The target is small ribosomal subunit protein bS6 from Candidatus Omnitrophota.

Target sequence: MKKYEAMFIVRPDLKEEDKNAVLKGIKDQVVKHQGTVTQDQVWAERRKLAYDLFPIGGGTRYKEGLYYLVNFDVDPLVVNTLKSAYGLNENILRYIILKIDEKKAA

Starting binder sequence: NSNGSSSFIRNQIESAYNEIKAEDPGLSEAGVREKIRSYLLENLVGSGDDDEEDREQDEIAVDLLLDFIFEEMEKEQ

Predicted structure:
């Protein structure tokens, strides 16, 4: 098990229920692969982007995004599977996953 | 951490910023950002397949992340 932090930029034009479902779905992917979500937070509900985004699979151009952050523990072998699942999610505009190196926290 | 939300990404970016400025105080903000950008891209968890489209999407995400974090850091100064 290793520690990761991921940032997601989610389409900002979802109704509250649909937004909550997308965010839950992000966390559910971690749990589905025997991981543990240790923390999550919305960094920004609707932040103006430095430049317009097209969804990974194409579609509507977005000028704003919802920034969502998730901390989780998973087997490193699972991370590629998580990335694949997130890449297929049409509501996730962009995402990155960083491994947390506890060696230099400060 | 004290801002009501903790983030390892934010902390890593701030730490890297401070380290780079300490090592090279004359480096421009753009230069510091570029070094941090390279650091983040090297630390992203890859799928093991570095196809050009995935790489471009990672770079876009990192740029948007840095744009956000640097703007937040400016607000706090």
């Amino acid at each position: 098990m290793k520690k990761y932090e991921a940032m997601f930029i989610v389409r900002p034009d979802l109704k509250e229920e649909d937004k909550n479902a997308v965010l839950k779905g992000i966390k559910d992917q971690v749990v589905k692969h025997q991981g543990t979500v240790t923390q999550d937070q919305v960094w920004a509900e609707r932040r103006k982007l430095a430049y317009d985004l097209f969804p990974i699979g194409g579609g509507t151009r977005y000028k704003e995004g919802l920034y969502y952050l998730v901390n989780f523990d998973v087997d490193p072998l699972v991370v590629n599977t998580l990335k694949s699942a997130y890449g297929l999610n049409e509501n996730i505009l962009r995402y990155i996953i960083l491994k947390i190196d506890e060696k230099k926290a400060a | 951490n004290s801002n009501g939300s903790s983030s390892f990404i934010r902390n890593q970016i701030e730490s890297a910023y401070n380290e780079i400025k300490a090592e090279d105080p004359g480096l421009s903000e753009a230069g510091v950002r570029e070094k941090i950008r390279s650091y983040l891209l090297e630390n992203l968890v890859g799928s093991g397949d570095d196809d050009e489209e995935d790489r471009e999407q990672d770079e876009i995400a990192v740029d948007l992340l840095l744009d956000f974090i640097f703007e937040e850091m400016e607000k706090e100064q």

Nothing here is measured by experiment: all structures and effects on binding are computational predictions.

In the variant with leucine in place of Phe8 and phenylalanine in place of Asp67, the predicted bond with the target is about as strong as in the starting design, which remains the template. Leu8 keeps the backbone hydrogen bond to target Glu5. Phe67 trades a salt bridge with target Arg47 for contact with target Leu49, while binder Glu72 pairs with that arginine, perhaps compensating.

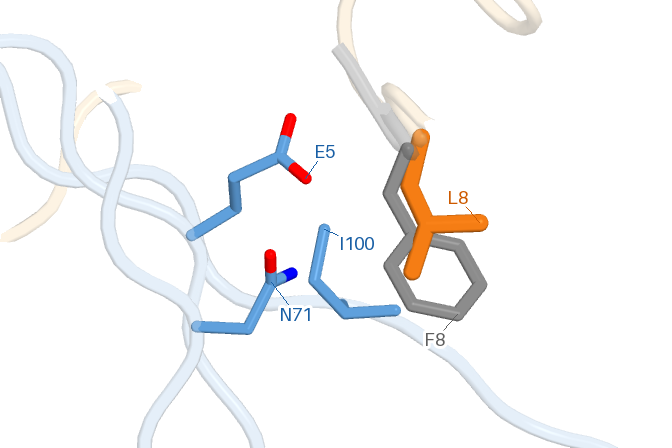
Leucine in place of Phe8 near target Glu5 and Ile100, with the old side chain gray, the new one orange and target residues blue. Each close-up shows one of several predicted models, with close polar atoms joined by dashes; some don't hold up in repeat predictions, and the text doesn't count them.

Isoleucine in place of Leu44 and tryptophan in place of Asp58: predicted binding holds steady versus the template. Ile44, in a loop, covers target Ile96 and Leu98 as leucine does. Trp58, on the third helix, leans against target Lys83 and Ile96, which aspartate only grazes. The extra contact brings no evident gain, and neither mutation is kept.

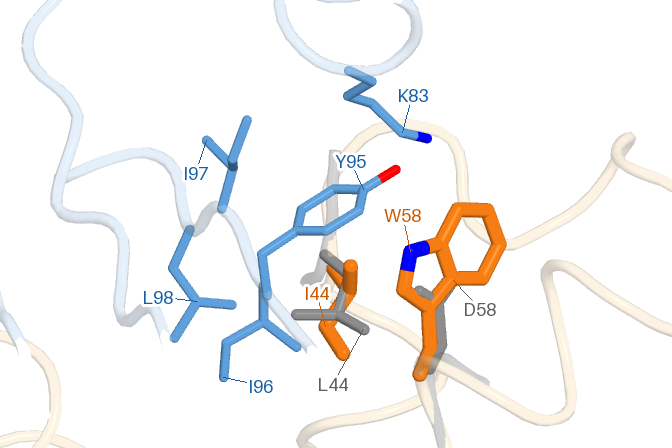
Isoleucine in place of Leu44 and tryptophan in place of Asp58, with target Lys83, Ile96 and Leu98.

Under tyrosine in place of Ser5 and glutamine in place of Gly46, the interface is expected to become neither stronger nor weaker. Tyr5, in the N-terminal loop, lies against target Trp43 and hydrogen-bonds to it, but binder Ser7 leaves that residue, so the changes may cancel. Gln46 stays at the fringe. The template stands.

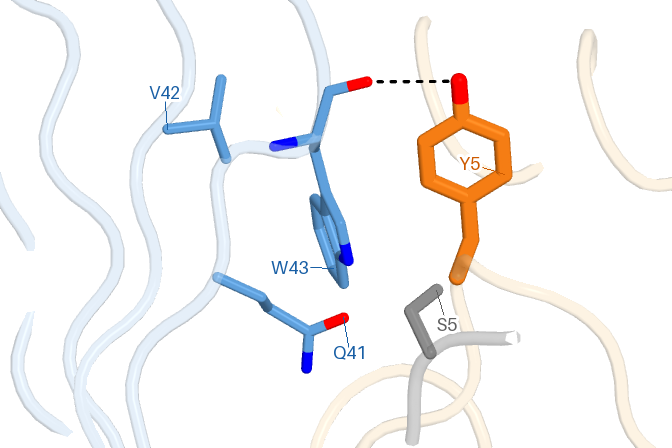
Tyrosine in place of Ser5, with target Gln41, Val42 and Trp43.

With asparagine in place of Ser47 and aspartate in place of Glu71, predicted binding is essentially unaffected. Binder residue 47 only brushes target Lys83 either way. The shorter Asp71 still forms the salt bridge with target Arg47, suggesting that either acid can reach it. Both mutations are dropped.

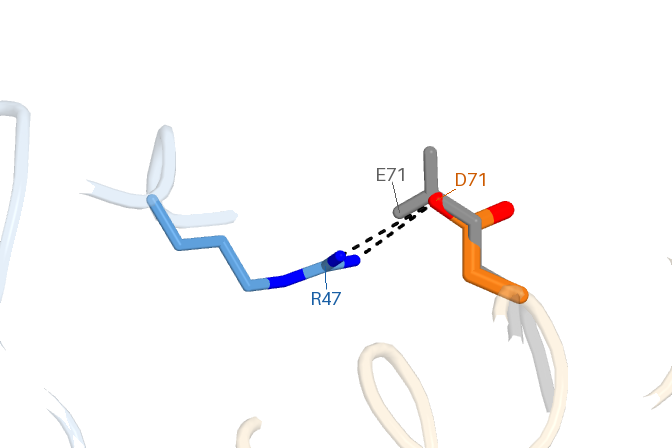
Aspartate in place of Glu71, with target Arg47.

Once proline is in place of Ser2 and isoleucine in place of Gly4, the binder is predicted to hold the target more tightly. Contacts explain little: position 2 has no lasting partner, and Ile4 only skims target Gln41 and Trp43. Both residues restrict the backbone more than those they replace and may steady the N-terminal loop. This variant becomes the template.

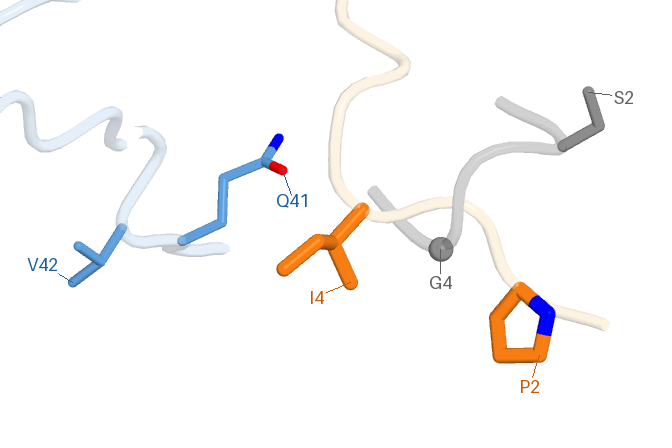
Isoleucine in place of Gly4 and proline in place of Ser2, with target Gln41 and Val42.

Following a step with alanine in place of Leu44, methionine in place of Phe68 and phenylalanine in place of Glu71, modelled binding is about as strong as before. Met68 keeps the contacts with target Trp43, Arg47 and Tyr67. Ala44 loses target Leu98 and Phe71 loses the salt bridge, but binder Asp58 gains one with target Lys83, a possible offset. The template is unchanged.

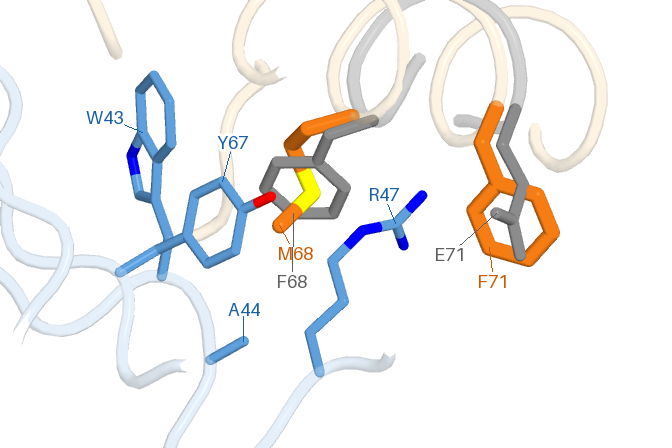
Methionine in place of Phe68 and phenylalanine in place of Glu71, with target Trp43, Arg47 and Tyr67.

In the variant with histidine in place of Leu64 and tyrosine in place of Phe68, the predicted bond is far stronger than in the template. Both sit on the third helix and keep their predecessors' contacts while adding hydrogen bonds to the target backbone. His64, among target Ile9, Leu49, Ala50 and Leu53, bonds to Tyr51, and Tyr68 bonds to target Trp43. Rings that combine packing with a polar group plausibly suit these sites, though their shares cannot be separated. Both are carried forward.

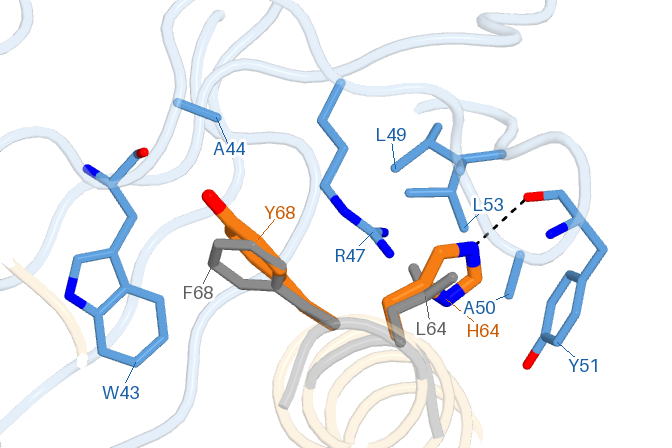
Histidine in place of Leu64 and tyrosine in place of Phe68, with target Trp43, Arg47, Leu49, Tyr51 and Leu53.

Phenylalanine in place of Ile9, asparagine in place of Gln57 and isoleucine in place of Tyr68: predicted binding improves over the template. On the first helix, Phe9 retains target Glu5, Trp43 and Leu98 and reaches further, to Ala6, Met7, Leu69 and Ile96. Covering this largely hydrophobic strand surface may outweigh the hydrogen bonds that Asn57 and Ile68 give up, to target Arg94 and Trp43 respectively. All three enter the template.

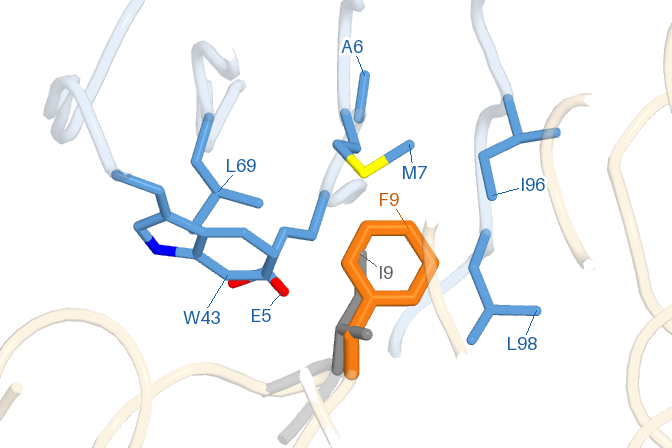
Phenylalanine in place of Ile9, with target Glu5, Met7, Trp43, Leu69, Ile96 and Leu98.

Under leucine in place of Ile4, tryptophan in place of Leu44 and glutamine in place of Asp67, the interface is expected to become much weaker. Leu4 still meets target Trp43, but Trp44 shifts from target Ile96 to Leu98, and neighbouring binder Val45 loses target Tyr4 and Val79. The bulky ring may displace this loop. Gln67 forfeits the salt bridge with target Arg47, although the first step tolerates that loss. The variant is discarded.

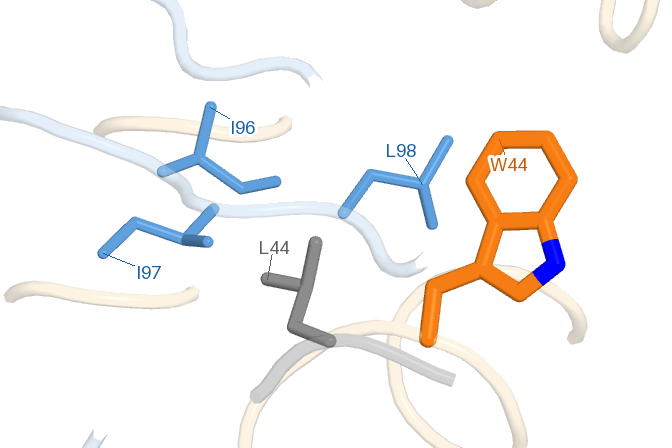
Tryptophan in place of Leu44, with target Ile96, Ile97 and Leu98.

With glycine in place of Asn1 and leucine in place of Ser7, predicted binding is worse. Gly1 loses a faint contact with target Trp43, and Leu7 abandons the same residue, as do binder Ile4 and Phe9. The N-terminal segment seems to sit less well against that ring, so the template stays.

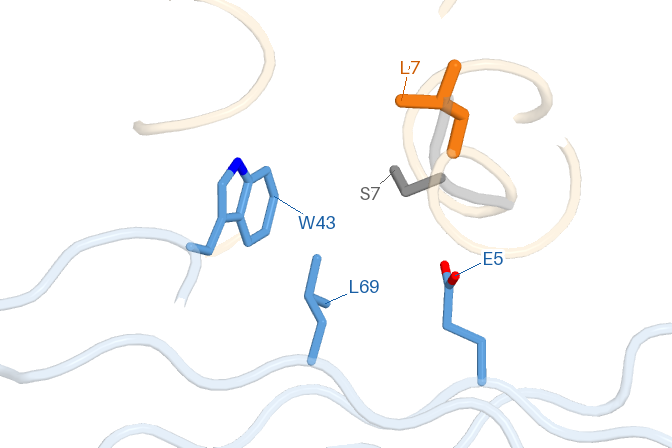
Leucine in place of Ser7, with target Glu5, Trp43 and Leu69.

Once serine is in place of Asp63 and tryptophan in place of Ile68, the binder is predicted to hold the target more loosely. Ser63 preserves the hydrogen bond to target Tyr51, and Trp68 adds contact with target Ala44. However, binder Phe9 loses target Trp43, and binder Val62 and Leu65 lose target Ile96. Tryptophan may be too large here, but serine could also be responsible. Neither is kept.

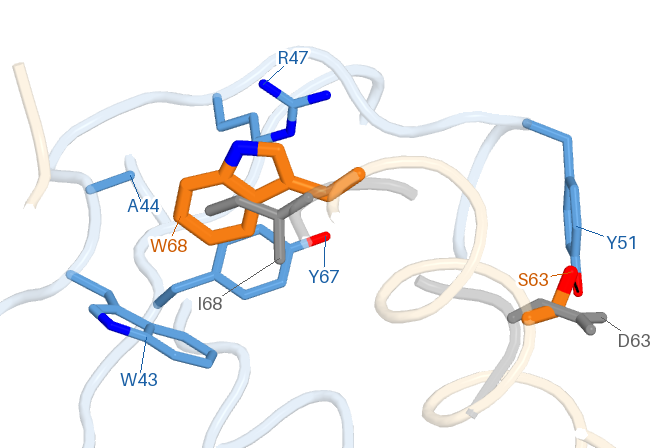
Tryptophan in place of Ile68 and serine in place of Asp63, with target Trp43, Ala44, Arg47, Tyr51 and Tyr67.

Following a step with tyrosine in place of Phe8 and isoleucine in place of Phe9, the binder is expected to bind more weakly. Tyr8 gains a hydrogen bond to the backbone of target Asp101, but Ile9 keeps only target Glu5 and Leu98 from the broad patch under phenylalanine. Together with the earlier opposite mutation, this points to the value of a ring at position 9. The template keeps both phenylalanines.

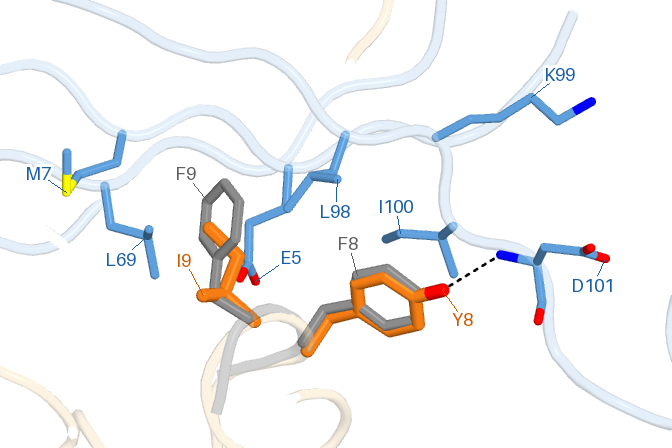
Isoleucine in place of Phe9 and tyrosine in place of Phe8, with target Glu5, Met7, Leu69, Leu98 and Asp101.

In the variant with valine in place of Ile4, tryptophan in place of Glu19 and isoleucine in place of Leu44, the predicted bond is weaker than in the template. The smaller Val4 touches target Gln41 instead of Trp43, and position 19 has no stable partner either way. Ile44, tolerated earlier, still meets target Ile96, although binder Val62 and Leu65 leave it. No single cause stands out, and the variant is set aside.

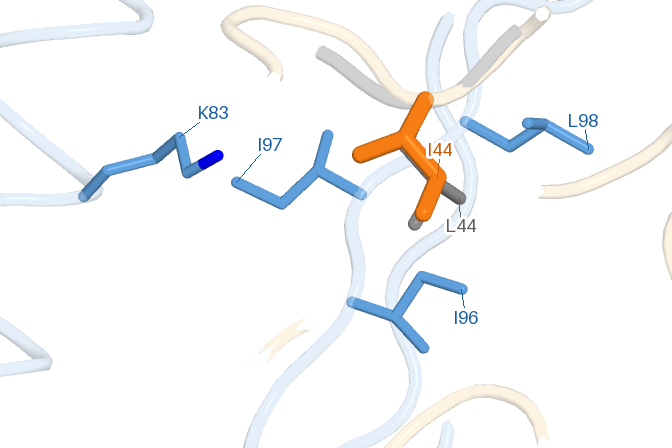
Isoleucine in place of Leu44, with target Lys83, Ile96, Ile97 and Leu98.

Aspartate in place of Glu19 and serine in place of Asp63: predicted binding deteriorates sharply versus the template. This time Ser63 lacks the hydrogen bond to target Tyr51, and binder Ser7 and Phe9 lose target Trp43. Asp19 does not engage the target but might unsettle the first helix, since aspartate favors helices less than glutamate. The contacts hardly account for so large a drop. Both mutations are dropped.

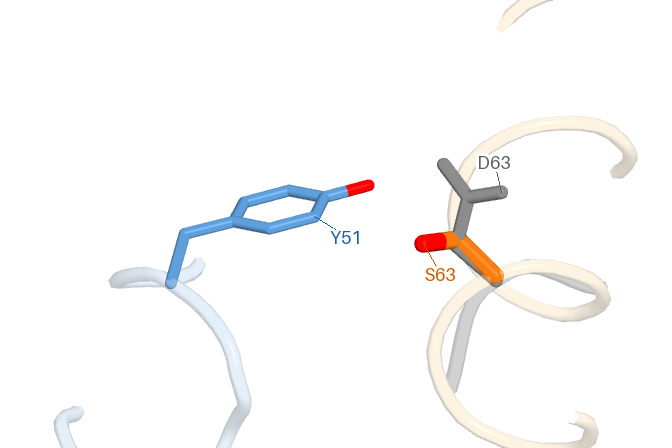
Serine in place of Asp63, with target Tyr51.

Under tyrosine in place of Arg10 and threonine in place of Asp49, the interface is expected to become stronger. Neither position makes lasting contact with the target before or after, so the effect is probably indirect. Elsewhere, binder Pro2 settles against target Trp43, binder Asn3 gains a backbone hydrogen bond to target Gln41, and binder Val45 meets target Lys83. This is the new template.

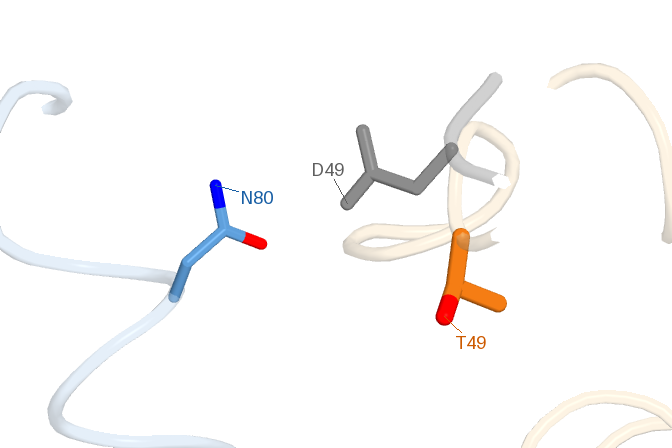
Threonine in place of Asp49, with target Asn80.

With alanine in place of Phe9, asparagine in place of Leu65 and glutamine in place of Ile68, predicted binding is far worse, and the binder cannot be placed reliably on the target. In the template, all three positions touch target Trp43, and Phe9 and Leu65 also cover target Met7. Small or polar replacements probably strip away the interface's hydrophobic core. The variant is rejected.

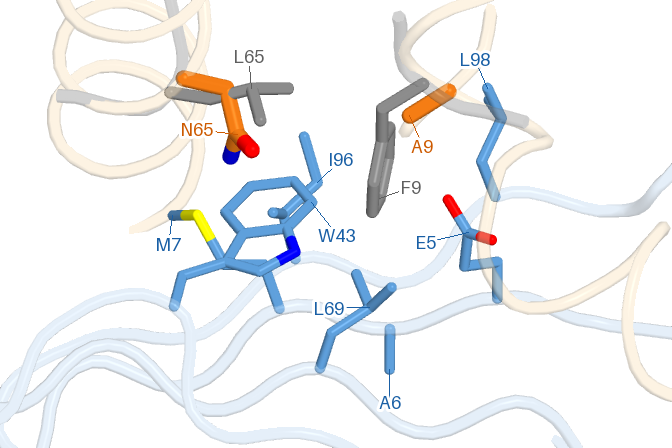
Alanine in place of Phe9 and asparagine in place of Leu65, laid onto the template's pose, with target Met7, Trp43, Leu69, Ile96 and Leu98.

The best design overall is the template that introduces Tyr10 and Thr49, which also carries Pro2, Ile4, Phe9, Asn57, His64 and Ile68. It is predicted to bind far better than the starting design, with a confidently modelled interface.

Final sequence: NPNISSSFFYNQIESAYNEIKAEDPGLSEAGVREKIRSYLLENLVGSGTDDEEDRENDEIAVDHLLDIIFEEMEKEQ

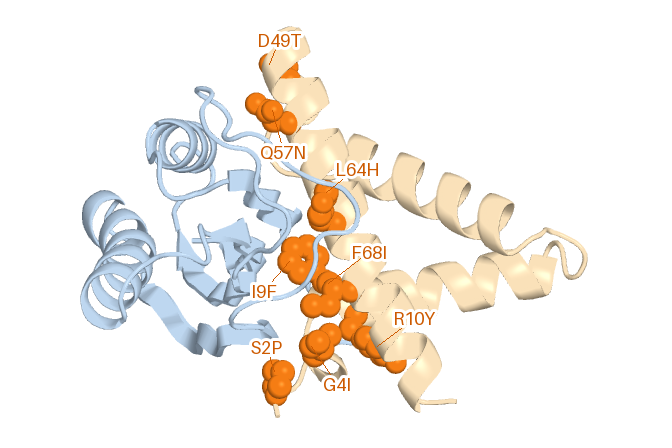
The final complex, with the target pale blue, the binder pale orange and side chains that differ from the start as orange spheres.

The predictions favor hydrophobic cover over the target's strands around Met7, Trp43, Ile96 and Leu98. The binder supplies it with an aromatic ring at position 9 and aliphatic side chains at 65, 68 and 69, while Pro2, Ile4 and Ser7 lie against target Trp43. Position 68 also accepts methionine, phenylalanine or tyrosine. Binder Val45 anchors the loop through backbone pairing with target Ile97, beside a small or medium nonpolar residue at 44.

At the target's loop around Tyr51, the favored binder residues are His64 and Asp63, which both pack and hydrogen-bond. Acids at binder positions 67 and 71 complement target Arg47, though each can be replaced without clear predicted cost in some combinations.

The predictions disfavor variants with tryptophan at binder position 44 or 68, leucine at 7, serine at 63, a smaller residue at 9, or a polar core. Every step combines mutations, so these single-position preferences remain inferences.